# Designing a minibinder against an ATP-grasp target RiPP

An exposed β-strand poses a two-part chemical problem. Its backbone offers hydrogen bonds to almost any partner strand, so a binder must both pair with it and recognize the side chains around it. On this target, an ATP-grasp target RiPP from Micromonosporaceae, those surroundings mix nonpolar groups, serine hydroxyls and charges of both signs. All structures and binding effects here are computed predictions, not measurements.

Target sequence: MAKKLVIGHEEWTIPDATAEAIALQVQDAMLNGRSVALELNDADGRAVTVFLNGTATSSVVLDLDRGPRPPSEMS

Starting binder, 81 residues: SPTYEMYGGIRRIVIIFETKDGKLKRIEIDVIYDEKNKRARLRFFDEKGREYKEIEYENVSEIEITLENGEKIKIKFKKPN

Folding the sequences together gives this model.
Amino acid sequence: MAKKLVIGHEEWTIPDATAEAIALQVQDAMLNGRSVALELNDADGRAVTVFLNGTATSSVVLDLDRGPRPPSEMS
Amino acid sequence: SPTYEMYGGIRRIVIIFETKDGKLKRIEIDVIYDEKNKRARLRFFDEKGREYKEIEYENVSEIEITLENGEKIKIKFKKPN
Repeated sequence: MAKKLVIGHEEWTIPDATAEAIALQVQDAMLNGRSVALELNDADGRAVTVFLNGTATSSVVLDLDRGPRPPSEMS
Repeated sequence: SPTYEMYGGIRRIVIIFETKDGKLKRIEIDVIYDEKNKRARLRFFDEKGREYKEIEYENVSEIEITLENGEKIKIKFKKPN
């Protein structure tokens, strides 16, 4: 599954090689109210530069393609 | 307000948002969707990884989560065929 970043109604694919760095850039931009240029992929896998405005963005969704947590009954 | 799309199965997502007092918060959600029965189950985890909430939805193809800052996150469940 691809890694994703959702900003508003826009969904972008996060390159595997930089996914942890991009997650930190997003968090830092939102914490400090700064704009950051994110190097992402579009739906066709093409490289795009997406600007995240940390002051104008009050929520984002990240999907880093991590495994689910074990069910509470996993024993 | 973000809109996240997924197929049936299980995904783990992280929502990062700013609270009304200007602090940044992070919650993690395991989103489980049984496409056959259109049943969704969400397991919510705090920043310490502790599960604090579980919600089930019946007969849905999308759901909406309201954050502490009043912002709404939509999750849409896509059908592969």

In the starting model, Val14, Ile16 and Glu18 on the binder's second strand pair with the backbone of target Leu62, Val60 and Ser58. Each trial makes script-chosen changes to the working design, meaning the best binder so far, and is compared with it.

## Trial 1: leucine 24 to phenylalanine

Leu24, on the binder's third strand, rests against target helix residues Gln27, Met30 and Leu31. Changing it to phenylalanine probably impairs binding severely.

The ring keeps target Met30 and Leu31 but loses Gln27, while binder Ile16 shifts from target Leu62 to Gln27. The larger, flatter side chain seems to disturb neighboring packing, and Leu24 stays.

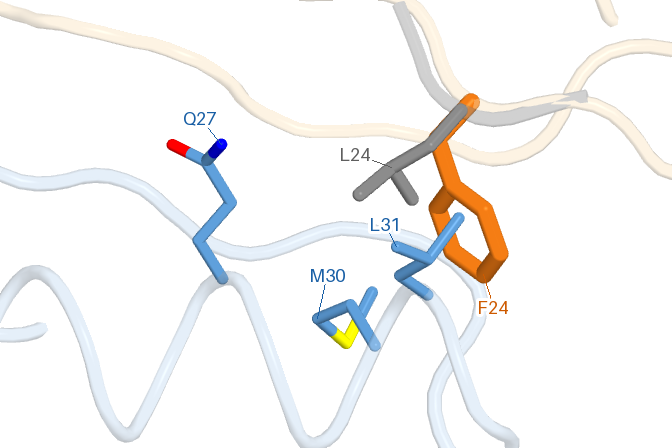
Leucine 24 to phenylalanine, with the old side chain gray, the new one orange, and target Gln27, Met30 and Leu31 blue. Here and below, any dashes link polar atoms that lie close in one sampled model; the text counts only contacts that most of the models share.

## Trial 2: leucine 24 to lysine

The same helix-facing leucine now becomes lysine. This variant is predicted to be strongly affinity-lowering.

The model cannot place it reliably, so there are no new contacts to read. A charge beside target Met30 and Leu31 is plausibly costly to bury. The change is dropped.

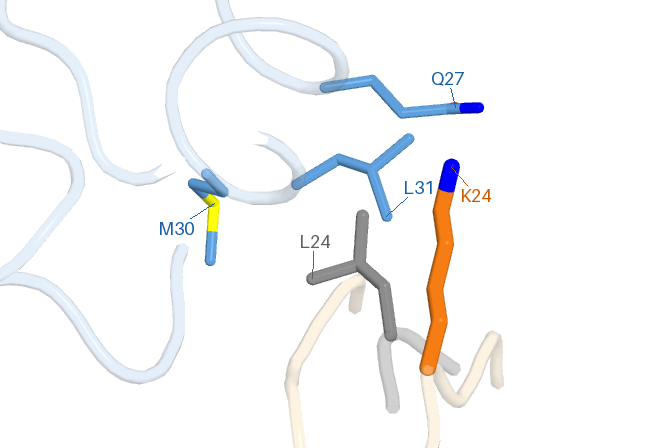
Leucine 24 to lysine, laid onto the earlier design's pose beside target Gln27, Met30 and Leu31.

## Trial 3: threonine 3 to valine, isoleucine 13 to leucine

Binder Thr3, on the first strand, shares a backbone hydrogen bond with target Gly8, while Ile13, on the second, contacts target Val61 and Asp63. Modeling suggests that, with valine and leucine in their places, the binder retains its affinity.

Those contacts survive, and binder Val3 adds target His9. Binder Pro2 and Tyr4 lose target Val6 and Val61, respectively, perhaps offsetting the gain. Neither change is kept.

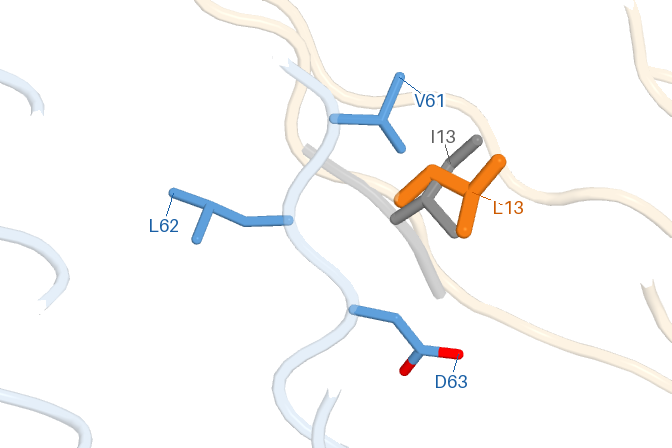
Isoleucine 13 to leucine, with target Val61, Leu62 and Asp63.

## Trial 4: proline 2 to tryptophan, glutamate 71 to glutamine

Binder Pro2 lies against target Val6, Ser59 and Val61, and Glu71, on the binder's seventh strand, hydrogen-bonds to target Ser58 and Ser59. With both changes, predicted association is strongly disfavored relative to the working design.

No dependable binding arrangement emerges, and the pair is dropped. Tryptophan may crowd the target's strands, though its effect cannot be separated from the glutamine's.

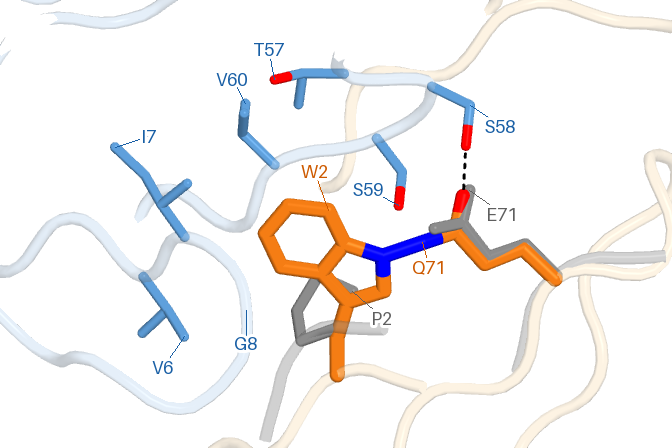
Proline 2 to tryptophan and glutamate 71 to glutamine, with target Val6, Ser58 and Ser59.

## Trial 5: arginine 11 to glutamine, isoleucine 16 to tyrosine

On the binder's pairing strand, Arg11 touches target Met1 and forms salt bridges with Asp63 and Asp65, while binder Ile16 contacts target Met30 and Leu62. These changes probably impair binding greatly.

The binder docks differently: its Gln11 grazes target Thr49, and its Tyr16 meets target Ile7, Trp12 and Val50 and pairs with the backbone of Phe51 and Asn53. Lost charge pairing, added bulk or both could be responsible. Both changes are discarded.

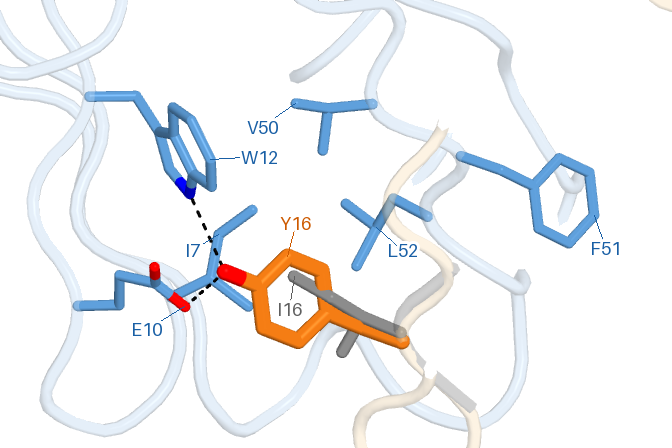
Isoleucine 16 to tyrosine, with the old binder laid onto the new pose near target Ile7, Trp12 and Val50.

## Trial 6: proline 2 to tyrosine, arginine 11 to asparagine

This trial replaces binder Pro2, beside target Val6 and Val61, and binder Arg11, the partner of the target's two aspartates. The variant is computed to be sharply affinity-lowering.

Its placement is uncertain. Short, neutral asparagine cannot reproduce the salt bridges, and tyrosine may fit poorly where proline sat. The working design stands.

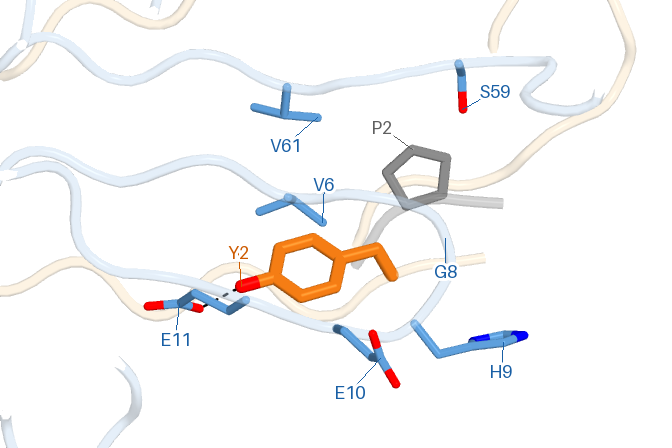
Proline 2 to tyrosine, with target Val6, Gly8, Ser59 and Val61.

## Trial 7: glutamate 18 to lysine

Binder Glu18 engages the target only through its backbone bond with Ser58. Modeling suggests that, upon the change to lysine, the binder gains affinity.

Lys18 keeps that bond, lies against target Met30 and hydrogen-bonds to the backbones of Met30 and Gly54. Binder Arg43 also reaches the backbone of target Arg69. The likely advantage is that lysine can donate hydrogen bonds to carbonyl oxygens, which glutamate cannot. This becomes the working design.

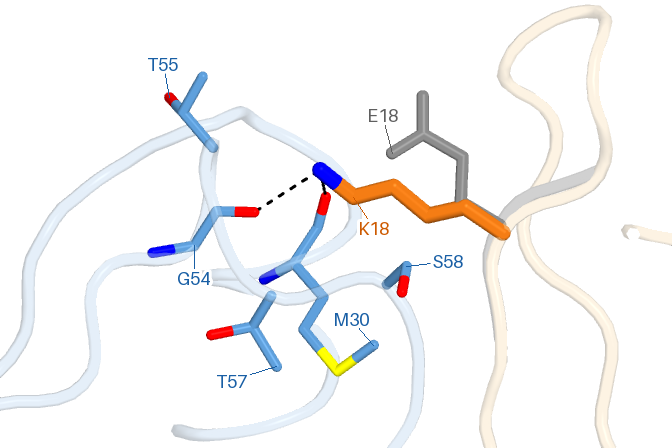
Glutamate 18 to lysine, with target Met30, Gly54 and Ser58.

## Trial 8: isoleucine 10 to tyrosine

Ile10, on the binder's second strand, touches Pro68 in a target loop. With tyrosine there, predicted association is on par with the working design.

Tyr10 keeps that contact and bonds to the backbone of target Arg69. Binder Asp30 and Arg43 lose their bonds to that backbone, with Asp30 forming a salt bridge to the arginine instead. This looks like an even trade, and the change is not adopted here.

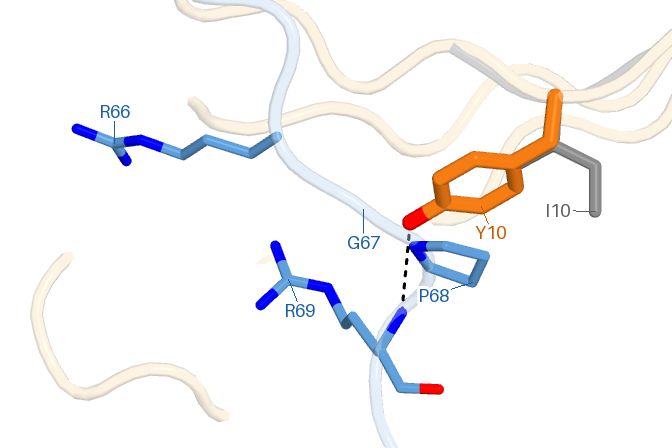
Isoleucine 10 to tyrosine, with target Pro68 and Arg69.

## Trial 9: aspartate 30 to isoleucine

Asp30, on the binder's third strand, touches target Pro68 and hydrogen-bonds to the backbone of Arg69. Isoleucine here probably impairs binding substantially.

Ile30 retains only the proline contact, and binder Arg43 loses its bonds to the backbone of target Arg69 and Pro70. The loop appears to need a polar partner here, so Asp30 remains.

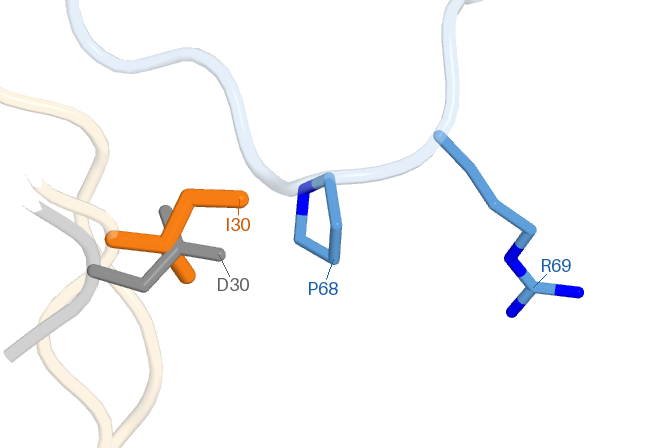
Aspartate 30 to isoleucine, with target Pro68 and Arg69.

## Trial 10: proline 2 to aspartate

In the working design, Pro2 contacts target Val6 and Val61. The aspartate variant is predicted to be affinity-preserving.

Binder Asp2 leaves target Val6, keeps Val61 and hydrogen-bonds to Ser59 and the Gly8 backbone. These bonds may just repay the cost of stripping water from a carboxylate. The change is not carried forward.

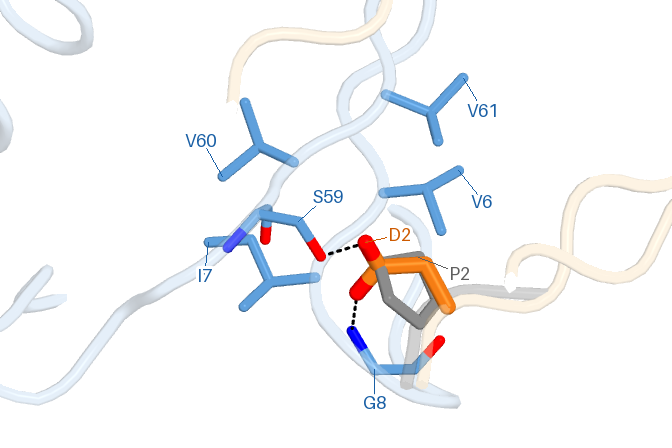
Proline 2 to aspartate, with target Val6, Gly8, Ser59 and Val61.

## Trial 11: proline 2 to tyrosine

Binder Pro2, against the same two target valines, now becomes tyrosine with no accompanying change. Modeling suggests that the binder loses much of its affinity.

Tyr2 touches target Val6, Ile7, Gly8 and Ser59, but binder Tyr4 loses target Val61 and binder Ile16 loses target Leu62. The ring apparently wins local contacts at the expense of packing along the paired strand, and it is rejected.

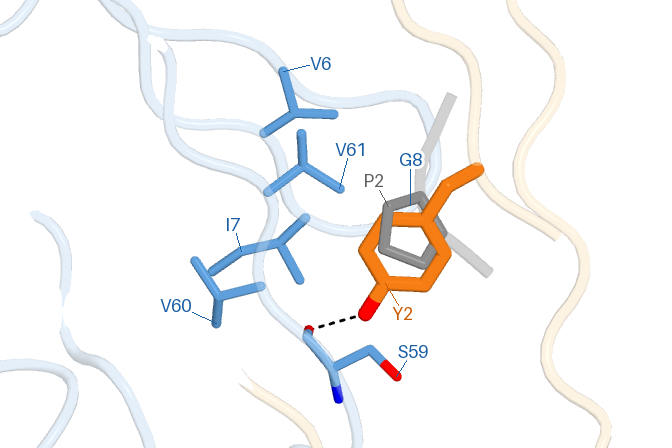
Proline 2 to tyrosine, with target Val6, Ile7, Gly8 and Ser59.

## Trial 12: arginine 43 to tryptophan, glutamate 51 to arginine

Arg43, on the binder's fourth strand, bonds to the backbone of target Arg69 and Pro70, while Glu51, in a binder loop, only brushes target Ser72. With both changes, computed association is disfavored relative to the working design.

Binder Trp43 rests on target Met74, which binder Arg51 scarcely reaches. Losing the backbone bonds is a plausible cause, although neither change is tested alone. Both are dropped.

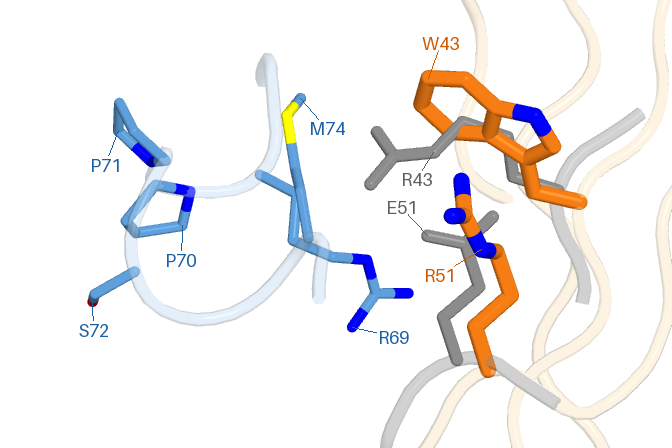
Arginine 43 to tryptophan and glutamate 51 to arginine, with target Arg69, Pro70, Ser72 and Met74.

## Trial 13: tyrosine 4 to phenylalanine, glutamate 28 to tyrosine

Tyr4, on the binder's first strand, contacts target Val61 and hydrogen-bonds to Asp63. Glu28, on its third, forms a salt bridge with target Arg69. Together the changes probably impair binding severely.

The model settles on no trustworthy complex. Each change removes a polar partner for a target charge, so either could explain the loss. Neither is kept.

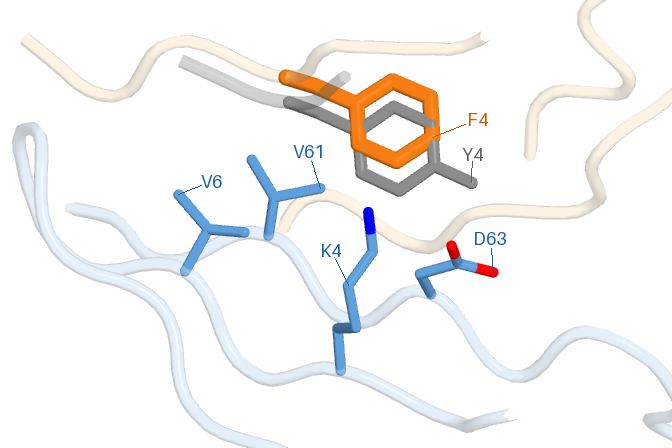
Tyrosine 4 to phenylalanine, with target Lys4, Val6, Val61 and Asp63.

## Trial 14: arginine 11 to valine, phenylalanine 17 to histidine

Binder Arg11 bridges target Asp63 and Asp65, and Phe17, on the same binder strand, covers target Ser59. The variant is predicted to be strongly affinity-lowering.

Binder His17 keeps the serine contact, but Val11 hardly reaches target Met1 and Asp63. The missing salt bridges are the likelier cause, though histidine may contribute. The working design is unchanged.

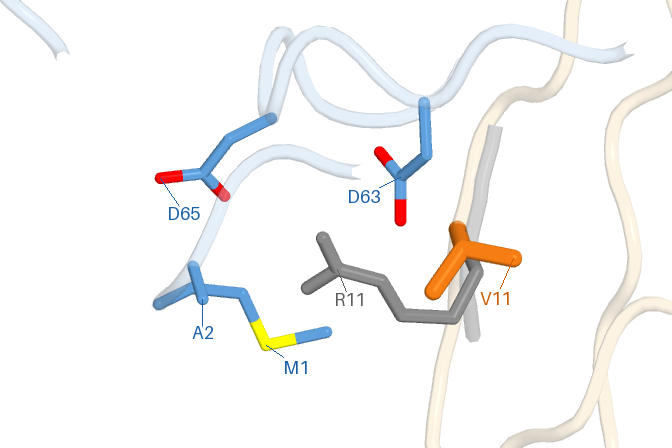
Arginine 11 to valine, with target Met1, Asp63 and Asp65.

## Trial 15: threonine 3 to tyrosine

In the working design, Thr3 only skims target Val6, Gly8 and His9. Modeling suggests that, with tyrosine here, the binder loses affinity.

Tyr3 makes a backbone bond with target Gly8, while binder Glu5 comes close to target Glu11. Repulsion between the glutamates may matter, but the contacts offer no firm explanation. Thr3 stays.

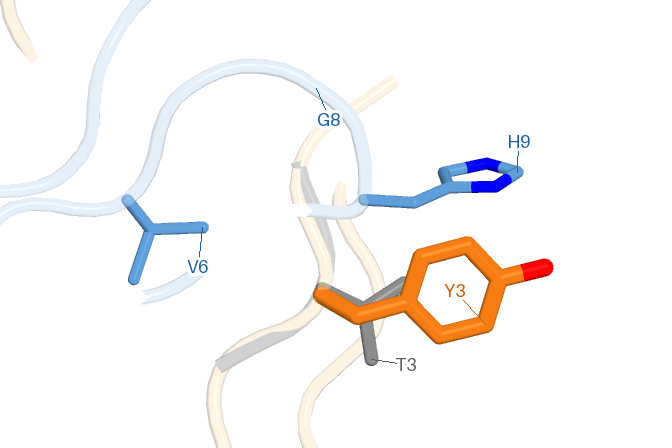
Threonine 3 to tyrosine, with target Val6, Gly8 and His9.

## Trial 16: arginine 11 to histidine, isoleucine 13 to leucine

Binder Arg11 pairs with the target's aspartates, and binder Ile13 lies against target Val61 and Asp63. For the binder carrying both changes, predicted association is heavily disfavored.

No reliable pose is found, and the pair is dropped. Because the leucine is tolerated in trial 3, suspicion falls on histidine, which is shorter than arginine and mostly uncharged.

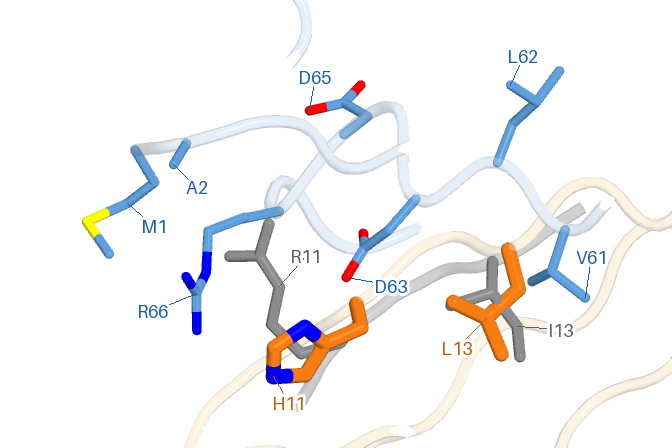
Arginine 11 to histidine and isoleucine 13 to leucine, with target Val61, Asp63 and Asp65.

## Trial 17: isoleucine 73 to tryptophan

Ile73, on the binder's seventh strand, makes only glancing contact with target Ser59 and Val61. Tryptophan here probably makes no difference to binding.

Trp73 spreads over target Val6, Ser59, Val60 and Val61 and hydrogen-bonds to Ser59, while binder Pro2 loses target Val61. The ring may partly take over surface that is already covered. It is not kept.

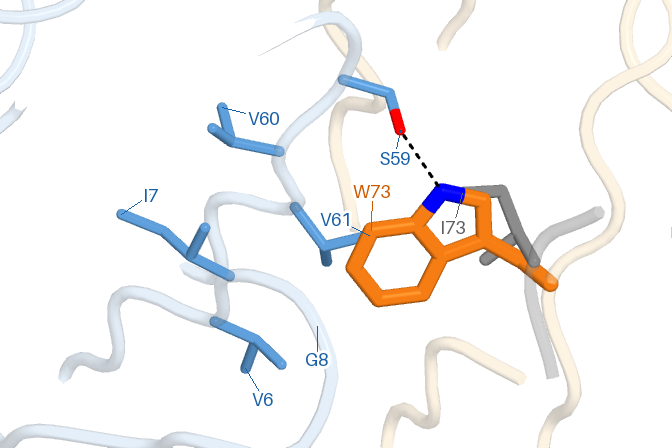
Isoleucine 73 to tryptophan, with target Val6, Ser59, Val60 and Val61.

## Trial 18: tyrosine 4 to histidine

Binder Tyr4 combines contact with target Val61 and a hydrogen bond to Asp63. The histidine variant is computed to be strongly affinity-lowering.

Binder His4 keeps the hydrogen bond but exchanges target Val61 for target Lys4, and binder Pro2, Arg11 and Ile16 also lose packing. The bond alone seems insufficient without tyrosine's larger nonpolar ring, so Tyr4 remains.

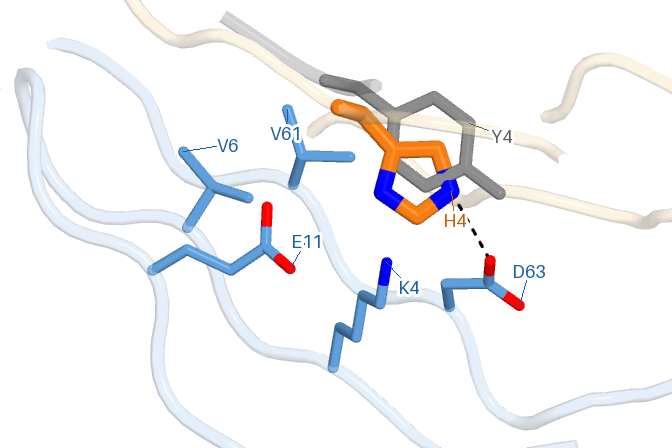
Tyrosine 4 to histidine, with target Lys4, Val61 and Asp63.

## Trial 19: proline 2 to isoleucine, isoleucine 10 to tyrosine

Binder Pro2 touches target Val6 and Val61, and binder Ile10 touches target Pro68. Modeling suggests that, upon both changes, the binder gains affinity.

Binder Ile2 keeps both valines and adds target Ser59 and Val60. Binder Tyr10 stays on the proline, and binder Asp30 trades its bond to the backbone of target Arg69 for a salt bridge. Since the tyrosine alone is neutral in trial 8, the gain likely comes from isoleucine filling space without aromatic bulk, although the two may cooperate. Both are kept.

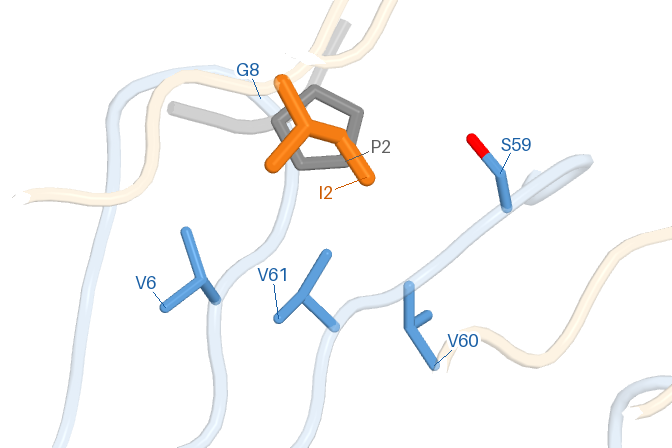
Proline 2 to isoleucine, with target Val6, Ser59, Val60 and Val61.

## What this target wants from a binder

The best design overall combines glutamate 18 to lysine, proline 2 to isoleucine and isoleucine 10 to tyrosine. It is predicted to bind far better than the start, with a confidently modeled interface.

Final sequence: SITYEMYGGYRRIVIIFKTKDGKLKRIEIDVIYDEKNKRARLRFFDEKGREYKEIEYENVSEIEITLENGEKIKIKFKKPN

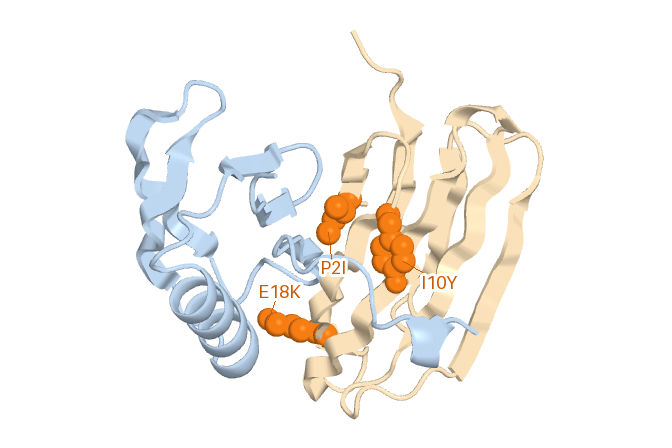
The whole final complex, with the target pale blue, the binder pale orange and side chains that differ from the start as orange spheres.

The predictions favor a binder strand paired with target Ser58, Val60 and Leu62, flanked by moderately sized aliphatic side chains. Binder Leu24 and Ile16 cover the area around target Met30, while binder Ile2 and Ile13 meet target Val61.

They also favor well-placed polar groups. Binder Arg11 pairs with target Asp63 and Asp65, binder Tyr4 spans target Val61 and Asp63, and binder Lys18 donates hydrogen bonds to the target backbone. Binder Asp30 engages the loop around target Arg69, with weaker evidence, from paired changes only, for keeping binder Glu28 and Arg43.

On the binder, the models disfavor aromatic rings at positions 2, 3 and 24, lysine at 24, histidine at 4 and isoleucine at 30, along with every tested pair that removes Arg11. Extra contacts alone, as with tryptophan at 73, bring no predicted gain. The favored additions leave the strand pairing and its salt bridges in place.